Side-chain swaps in a nanobody designed against YqfC

The target was the sporulation protein YqfC from Eubacteriales: MRGEPGLKKKKKEIRIKETEYKKSRAERIAEALDLPKDIVLNLPKLIFTGNRELFIENYQGIVEYSDTVIRLNTSDCLLKVTGRGLGIKNIATEEITLCGDIKSLEFS

The starting nanobody was: EVQLVESGGGLVQPGGSLRLSCAASGGTFSDDIMGWFRQAPGKEREFVAAINFSSGGTAYADSVKGRFTISADNSKNTAYLQMNSLKPEDTAVYYCAKILGSYFDDWGQGTLVTVSS

The two are predicted to dock like this:
Amino acid sequence: MRGEPGLKKKKKEIRIKETEYKKSRAERIAEALDLPKDIVLNLPKLIFTGNRELFIENYQGIVEYSDTVIRLNTSDCLLKVTGRGLGIKNIATEEITLCGDIKSLEFS
Amino acid sequence: EVQLVESGGGLVQPGGSLRLSCAASGGTFSDDIMGWFRQAPGKEREFVAAINFSSGGTAYADSVKGRFTISADNSKNTAYLQMNSLKPEDTAVYYCAKILGSYFDDWGQGTLVTVSS
């Protein structure tokens, strides 16, 4: 059995409530067509299974990847996952599942 | 026992292209995630791209997305990294490895890519 260790990074302003007062064009189209907003707006969808797995939809790319920090770019923000033994459990079309001992998630 | 052999590195001018290969022998990639990593002199090894052979799903480092394309040929047990629009900062030794959750299966010796005028 082969195995190798090793192998071996936000500032978001306070959200202005623009989405509630001024709906974007894409948001208005989604409502008119009865479409899920997260699909139309390309927002990331995050699902944790405990602190051991993080499933992410609609990410754009990996900015940093190590066993202690994984950063991902999205359409809206940068995600920083910090922990121990972090890695990739699965990849599919625009979906990635991270694994490990996840300690924190930070939006920026 | 699976052995991974990287090839395709070389010297290329900025703006040029290279295609790297990662061939497996003694087994298959069929249920595996394979990743490309690179290490520049004096720097830590960093993630470049990964592909899931069964789903075809891909992941890229943000710094290479749009310039590099990872692909796989399951019949040849080979993964490819097509590198276009190369920049001097892409200069590194490139390694492939199987990704098994938080750890990686056997690294090869790597293949050197030098981008310089």

The site lay mostly on target strands. The binder's framework met target Q60, I62, V63, Y65 and N73, its CDR1 and CDR2 met N90 and I91, and its CDR3 reached G85, I88 and Y65. Numbering ran sequentially along each chain, without an antibody scheme.

Every structure and outcome here came from prediction, and nothing was measured in an assay. Each mutant was compared with the parent sequence, meaning the best design up to that point.

Mutant 1. We began with S102I in CDR3, where the binder's serine rested against target G85. The swap was computed to be strongly unfavorable. No reliable pose emerged, but a branched, nonpolar side chain may have fitted poorly so close to the target's backbone.

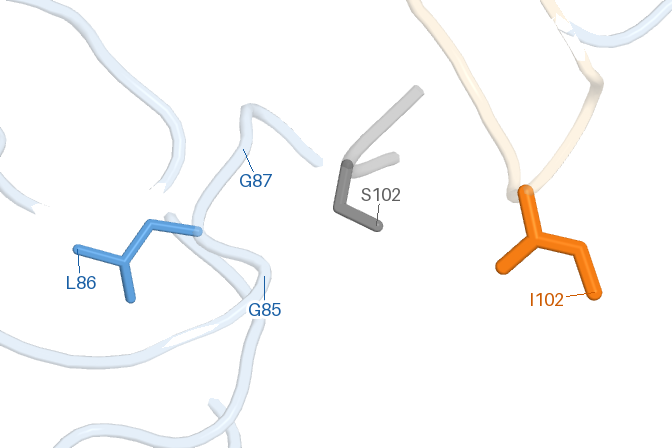
S102I overlaid on the parent pose near target G85, L86 and G87, with the old side chain gray, the new one orange and target residues blue. Dashes in these pictures mark polar contacts in a single prediction; a bond that most other predictions lack is treated as absent in the text.

Mutant 2. S102I/Y103H changed the same serine and its neighbor, a tyrosine with no consistent target contact. This mutant was expected to be a much weaker binder. It could not be placed with confidence, and since isoleucine alone had done as much, we learned little about histidine.

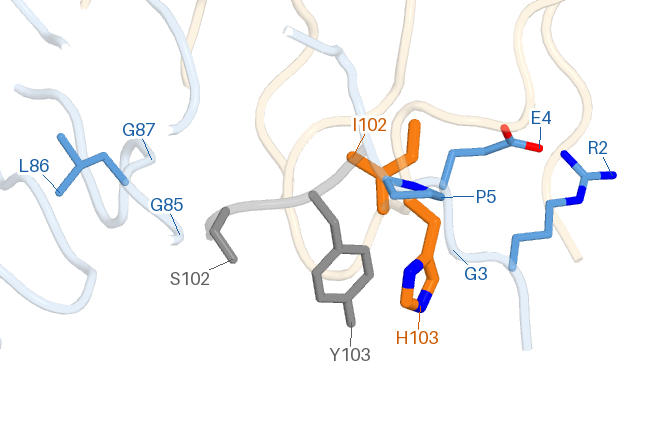
S102I/Y103H overlaid on the parent pose, with target R2 to P5 and G85 to G87.

Mutant 3. In CDR2 came S55T/T58A. Binder S55 hydrogen-bonded to the backbone of target I91, while T58 only grazed target Y59 and I91. The pair was computed to be favorable and joined the parent sequence. T55 kept the hydrogen bond and A58 stayed peripheral, so the contacts neither explained the gain nor showed which swap supplied it.

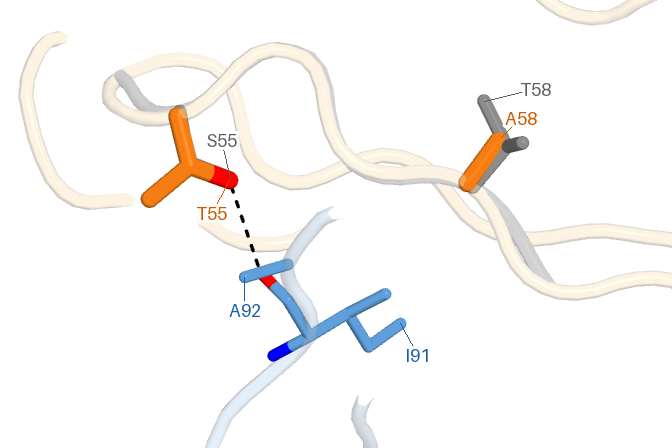
S55T/T58A with target I91 and A92.

Mutant 4. A50G/S102Y altered a CDR2 alanine that brushed target I91 and the serine beside target G85. A far weaker binder was expected, and the pose was uncertain. Glycine could have loosened CDR2, or tyrosine could have crowded CDR3; this mutant could not separate the two.

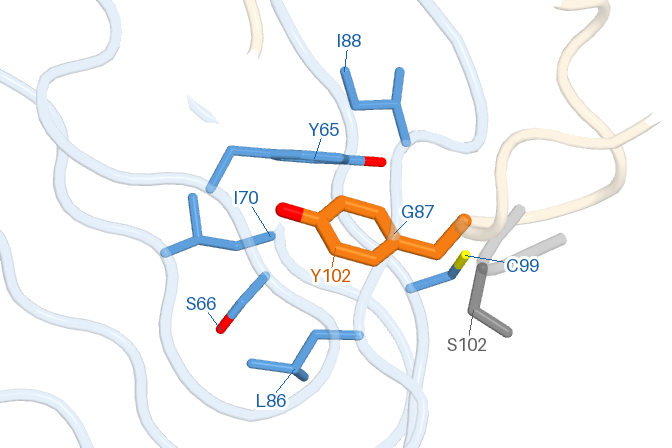
S102Y overlaid on the parent pose, with target residues including Y65, L86, I88 and C99.

Mutant 5. S102I returned on the updated parent, again replacing the serine against target G85. Once more it was computed to be very unfavorable. No dependable pose formed, so the CDR2 swaps had apparently not made isoleucine any easier to accommodate.

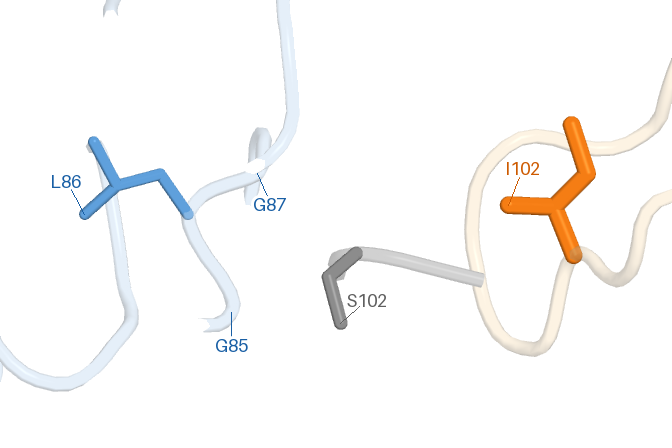
S102I overlaid on the parent pose beside target G85, L86 and G87.

Mutant 6. S102N put asparagine in place of that serine at target G85. The mutant was expected to be a stronger binder and became the parent. Binder N102 packed against target C99 and made a main-chain hydrogen bond with target I88, while binder G101 lost its own. Binder Y103 now lay against target G85 and L86 and bonded to the G85 backbone. A compact polar residue seemed to let CDR3 shift along the target and engage more of it.

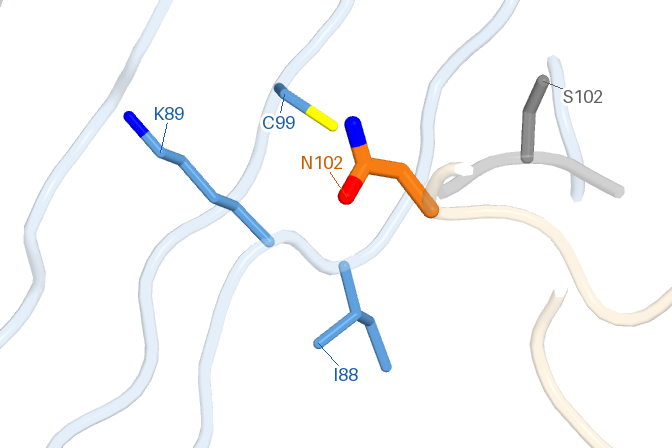
S102N with target I88, K89 and C99, the old binder overlaid on the new pose.

Mutant 7. N52I replaced a CDR2 asparagine that hydrogen-bonded to target N90 and to the I91 backbone, and also packed against I91. The computed effect was severely unfavorable. The model found no convincing pose, plausibly because isoleucine's side chain could make neither bond.

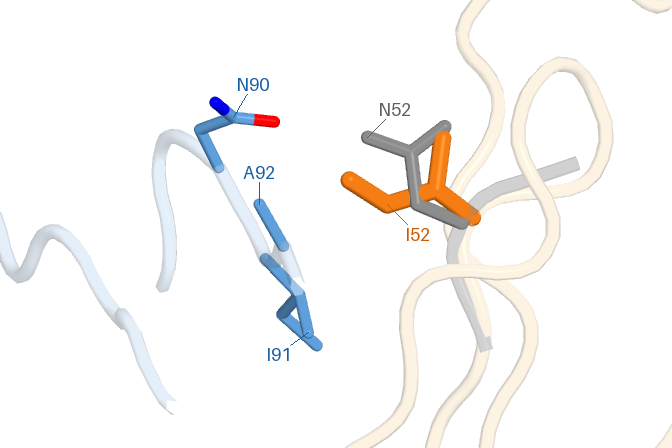
N52I overlaid on the parent pose with target N90, I91 and A92.

Mutant 8. Next was A50G alone, at the alanine that lightly touched target I91. It was expected to be a much weaker binder and had no trustworthy pose. So faint a contact hardly explained this; perhaps the methyl group supported the shape of CDR2. The result also meant that tyrosine need not have caused the loss in mutant 4.

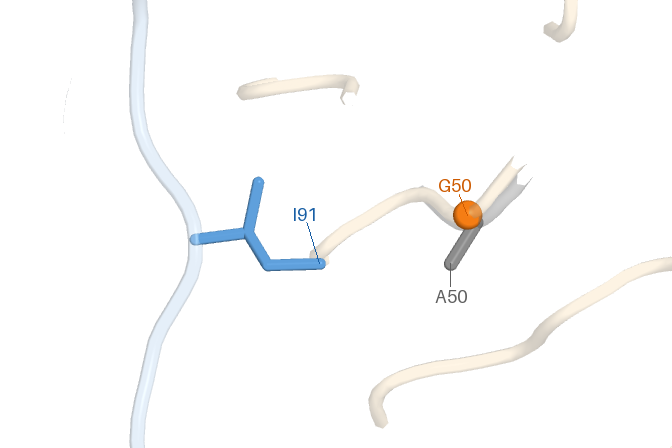
A50G overlaid on the parent pose beside target I91.

Mutant 9. Y103H changed a CDR3 tyrosine that by now lay along target G85, L86 and G87 and bonded to the G85 backbone. This swap was computed to be favorable and was carried forward. Histidine kept the bond and the packing at G85 but gave up the other contacts. The smaller ring may have sat more easily against this loop, although the contacts alone did not account for the gain.

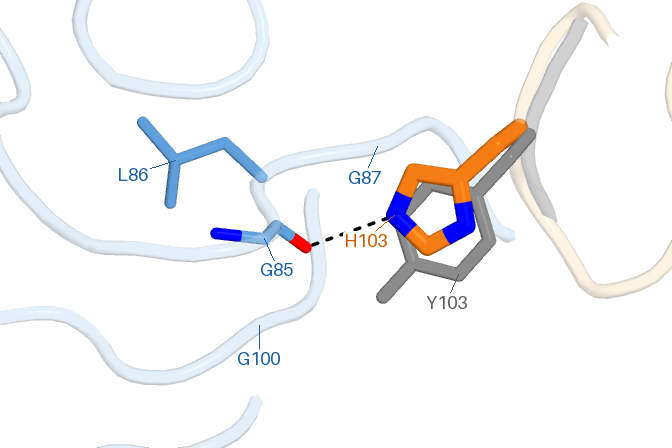
Y103H with target G85, L86, G87 and G100.

Mutant 10. With N102I, we replaced the asparagine that paired with the target I88 backbone and touched C99. The expectation was a far weaker binder, with no reliable pose. Isoleucine could in principle make the same main-chain bond, so its branched, nonpolar side chain was the likelier obstacle.

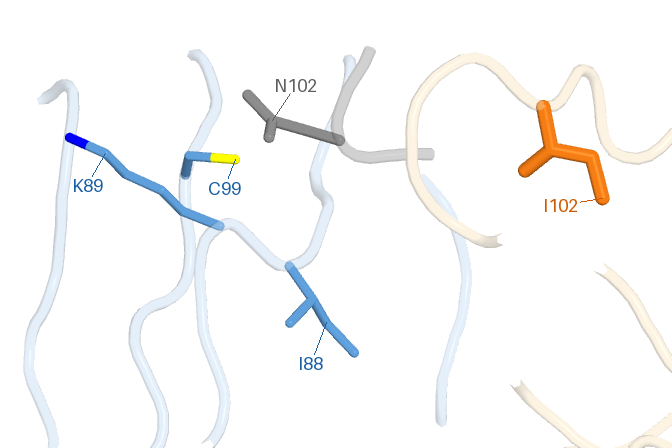
N102I overlaid on the parent pose with target I88, K89 and C99.

Mutant 11. G57Y/N102R changed a CDR2 glycine that skimmed target I91, A92 and T93, along with the asparagine at target I88 and C99. Together they were computed to be highly unfavorable. The pose was unresolved, and either large side chain might have caused crowding.

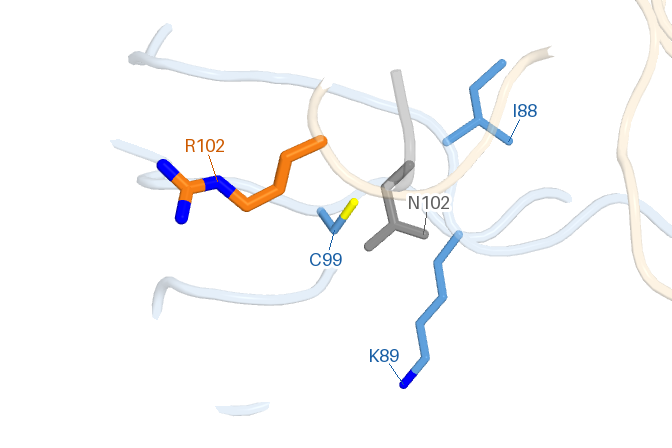
N102R overlaid on the parent pose with target I88, K89 and C99.

Mutant 12. G57N alone added a side chain to the glycine near target I91 through T93. The mutant was expected to be a much weaker binder. N57 packed against target I91 and A92 and hydrogen-bonded to T93, but binder N52 and T55 both lost their bonds to the I91 backbone, and N52 lost its packing there. Glycine probably left the room that CDR2 needed to seat those residues.

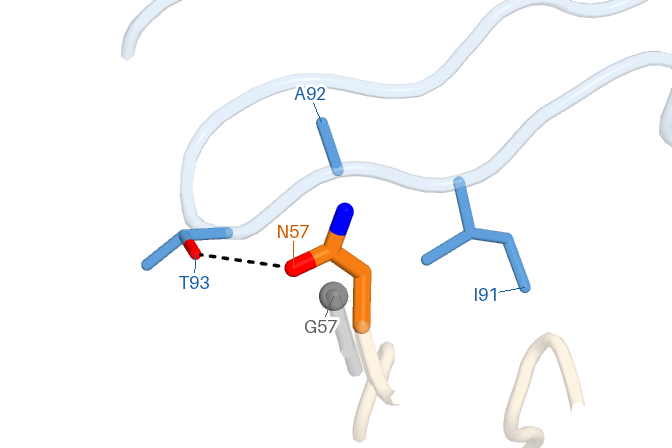
G57N with target I91, A92 and T93.

Mutant 13. I33M/N102S changed a CDR1 isoleucine resting on target N90 and I91, and the asparagine at target I88 and C99. The combination was computed to be strongly unfavorable. Methionine reached further, adding target I88 and K89, while serine moved to G85 and L86 without the I88 bond. Binder T55 lost its contact with target A92, I99 its contact with I88, and H103 its bond to G85. Undoing S102N probably contributed, but the swaps were not separated.

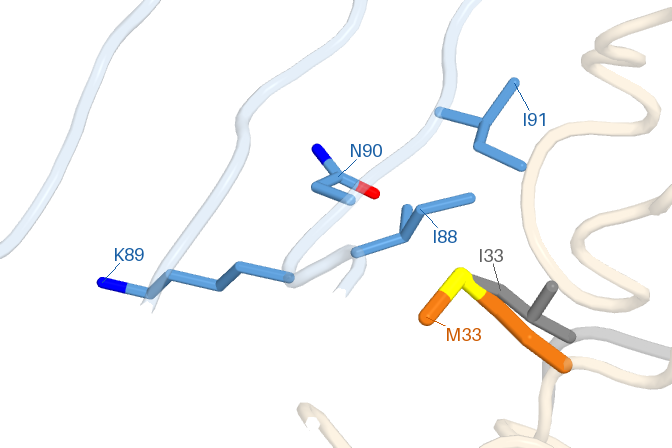
I33M with target I88, K89, N90 and I91.

Mutant 14. T55N replaced the threonine that bonded to the target I91 backbone and by now also touched A92. The swap was computed to be roughly neutral, and the parent kept threonine. Asparagine preserved the bond without the A92 contact, suggesting that the bond mattered more.

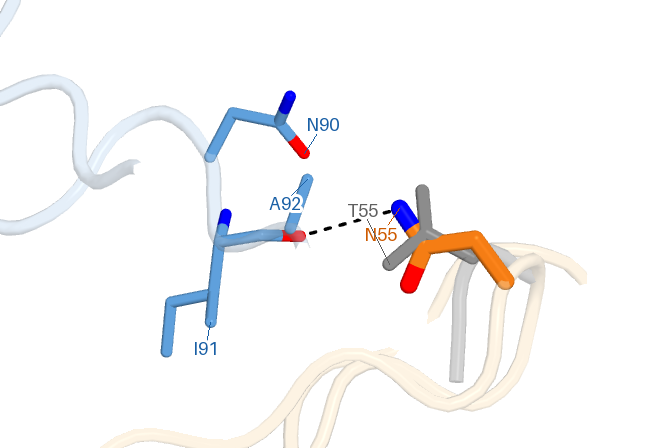
T55N with target N90, I91 and A92.

Mutant 15. A59S added a hydroxyl to the CDR2 alanine packed against target I91. A much weaker binder was expected. Serine bonded to target Y59 and packed against Y59 and I62, and binder H103 gained a bond to the L86 backbone. However, binder Y60 and D62 lost their main-chain bonds with target I62, and binder K65 no longer packed against Q60. The hydroxyl apparently found a partner at the cost of the backbone pairing.

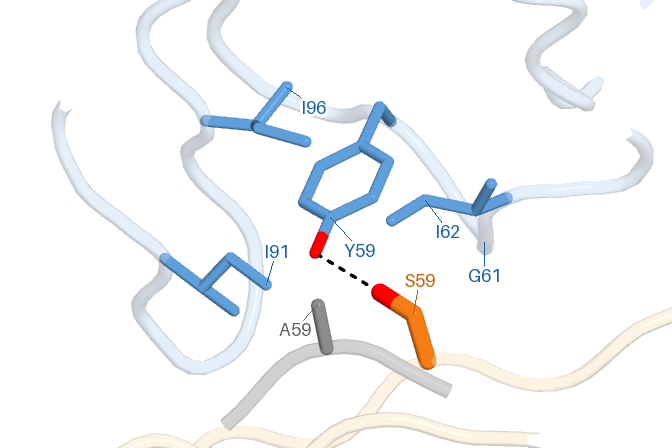
A59S with target Y59, G61, I62, I91 and I96.

Mutant 16. N52L revisited the asparagine bonded to target N90 and the I91 backbone. It was computed to be very unfavorable, and no credible pose appeared. Leucine resembles asparagine in shape but lacks its amide, which, together with N52I, pointed to a need for hydrogen bonding here.

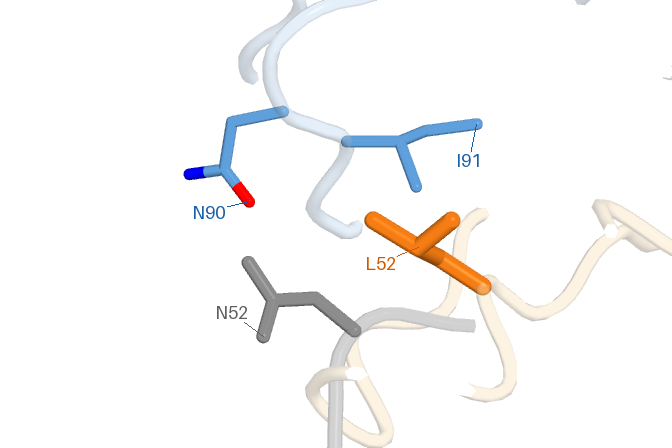
N52L overlaid on the parent pose with target N90 and I91.

Mutant 17. I33L moved the branch point of the CDR1 side chain lying on target N90 and I91. This mutant was expected to be a far weaker binder. Leucine touched target I88, K89 and I91 but left N90. Binder N102 gained a contact with target G85 and lost its I88 bond, while binder I99 and T55 came away from I88 and A92. Like methionine, leucine reached toward I88 and may have displaced CDR3.

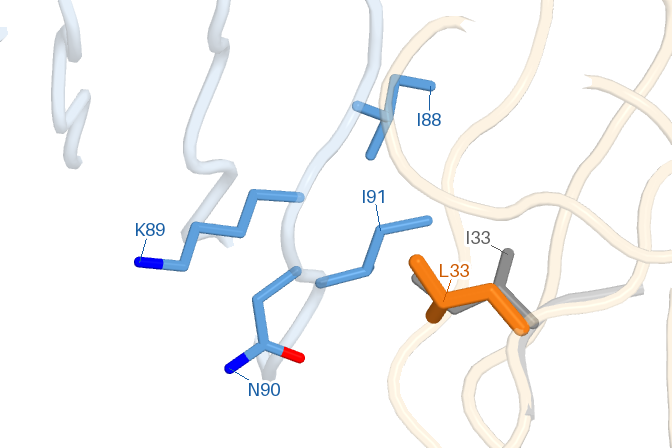
I33L with target I88, K89, N90 and I91.

The best design was mutant 9, carrying S55T/T58A/S102N/Y103H. It had a confidently modelled interface and was expected to be a much stronger binder than the starting nanobody: EVQLVESGGGLVQPGGSLRLSCAASGGTFSDDIMGWFRQAPGKEREFVAAINFSTGGAAYADSVKGRFTISADNSKNTAYLQMNSLKPEDTAVYYCAKILGNHFDDWGQGTLVTVSS

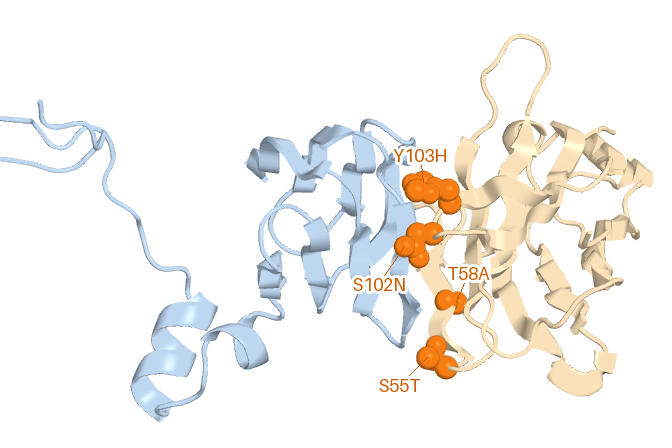
The whole final complex, with the target pale blue, the binder pale orange and side chains that differ from the start as orange spheres.

So what did this target want? The predictions favored close fit to its exposed backbone. At target N90 and I91, that meant asparagine at binder 52, a small hydrogen-bonding residue at 55, isoleucine at 33, alanine at 50 and 59, and glycine at 57. In CDR3, they favored asparagine at 102, by target I88 and C99, and histidine at 103, by G85. Binder Y60 and D62 paired with the target I62 backbone, and F37, F47 and F104 covered target Y65, though none of these was varied.

The predictions argued against nonpolar swaps at 52, isoleucine at 102, leucine at 33, glycine at 50, a hydroxyl at 59 and added bulk at 57. New contacts tended not to pay when they cost hydrogen bonds to the backbone of target I62, I88 or I91.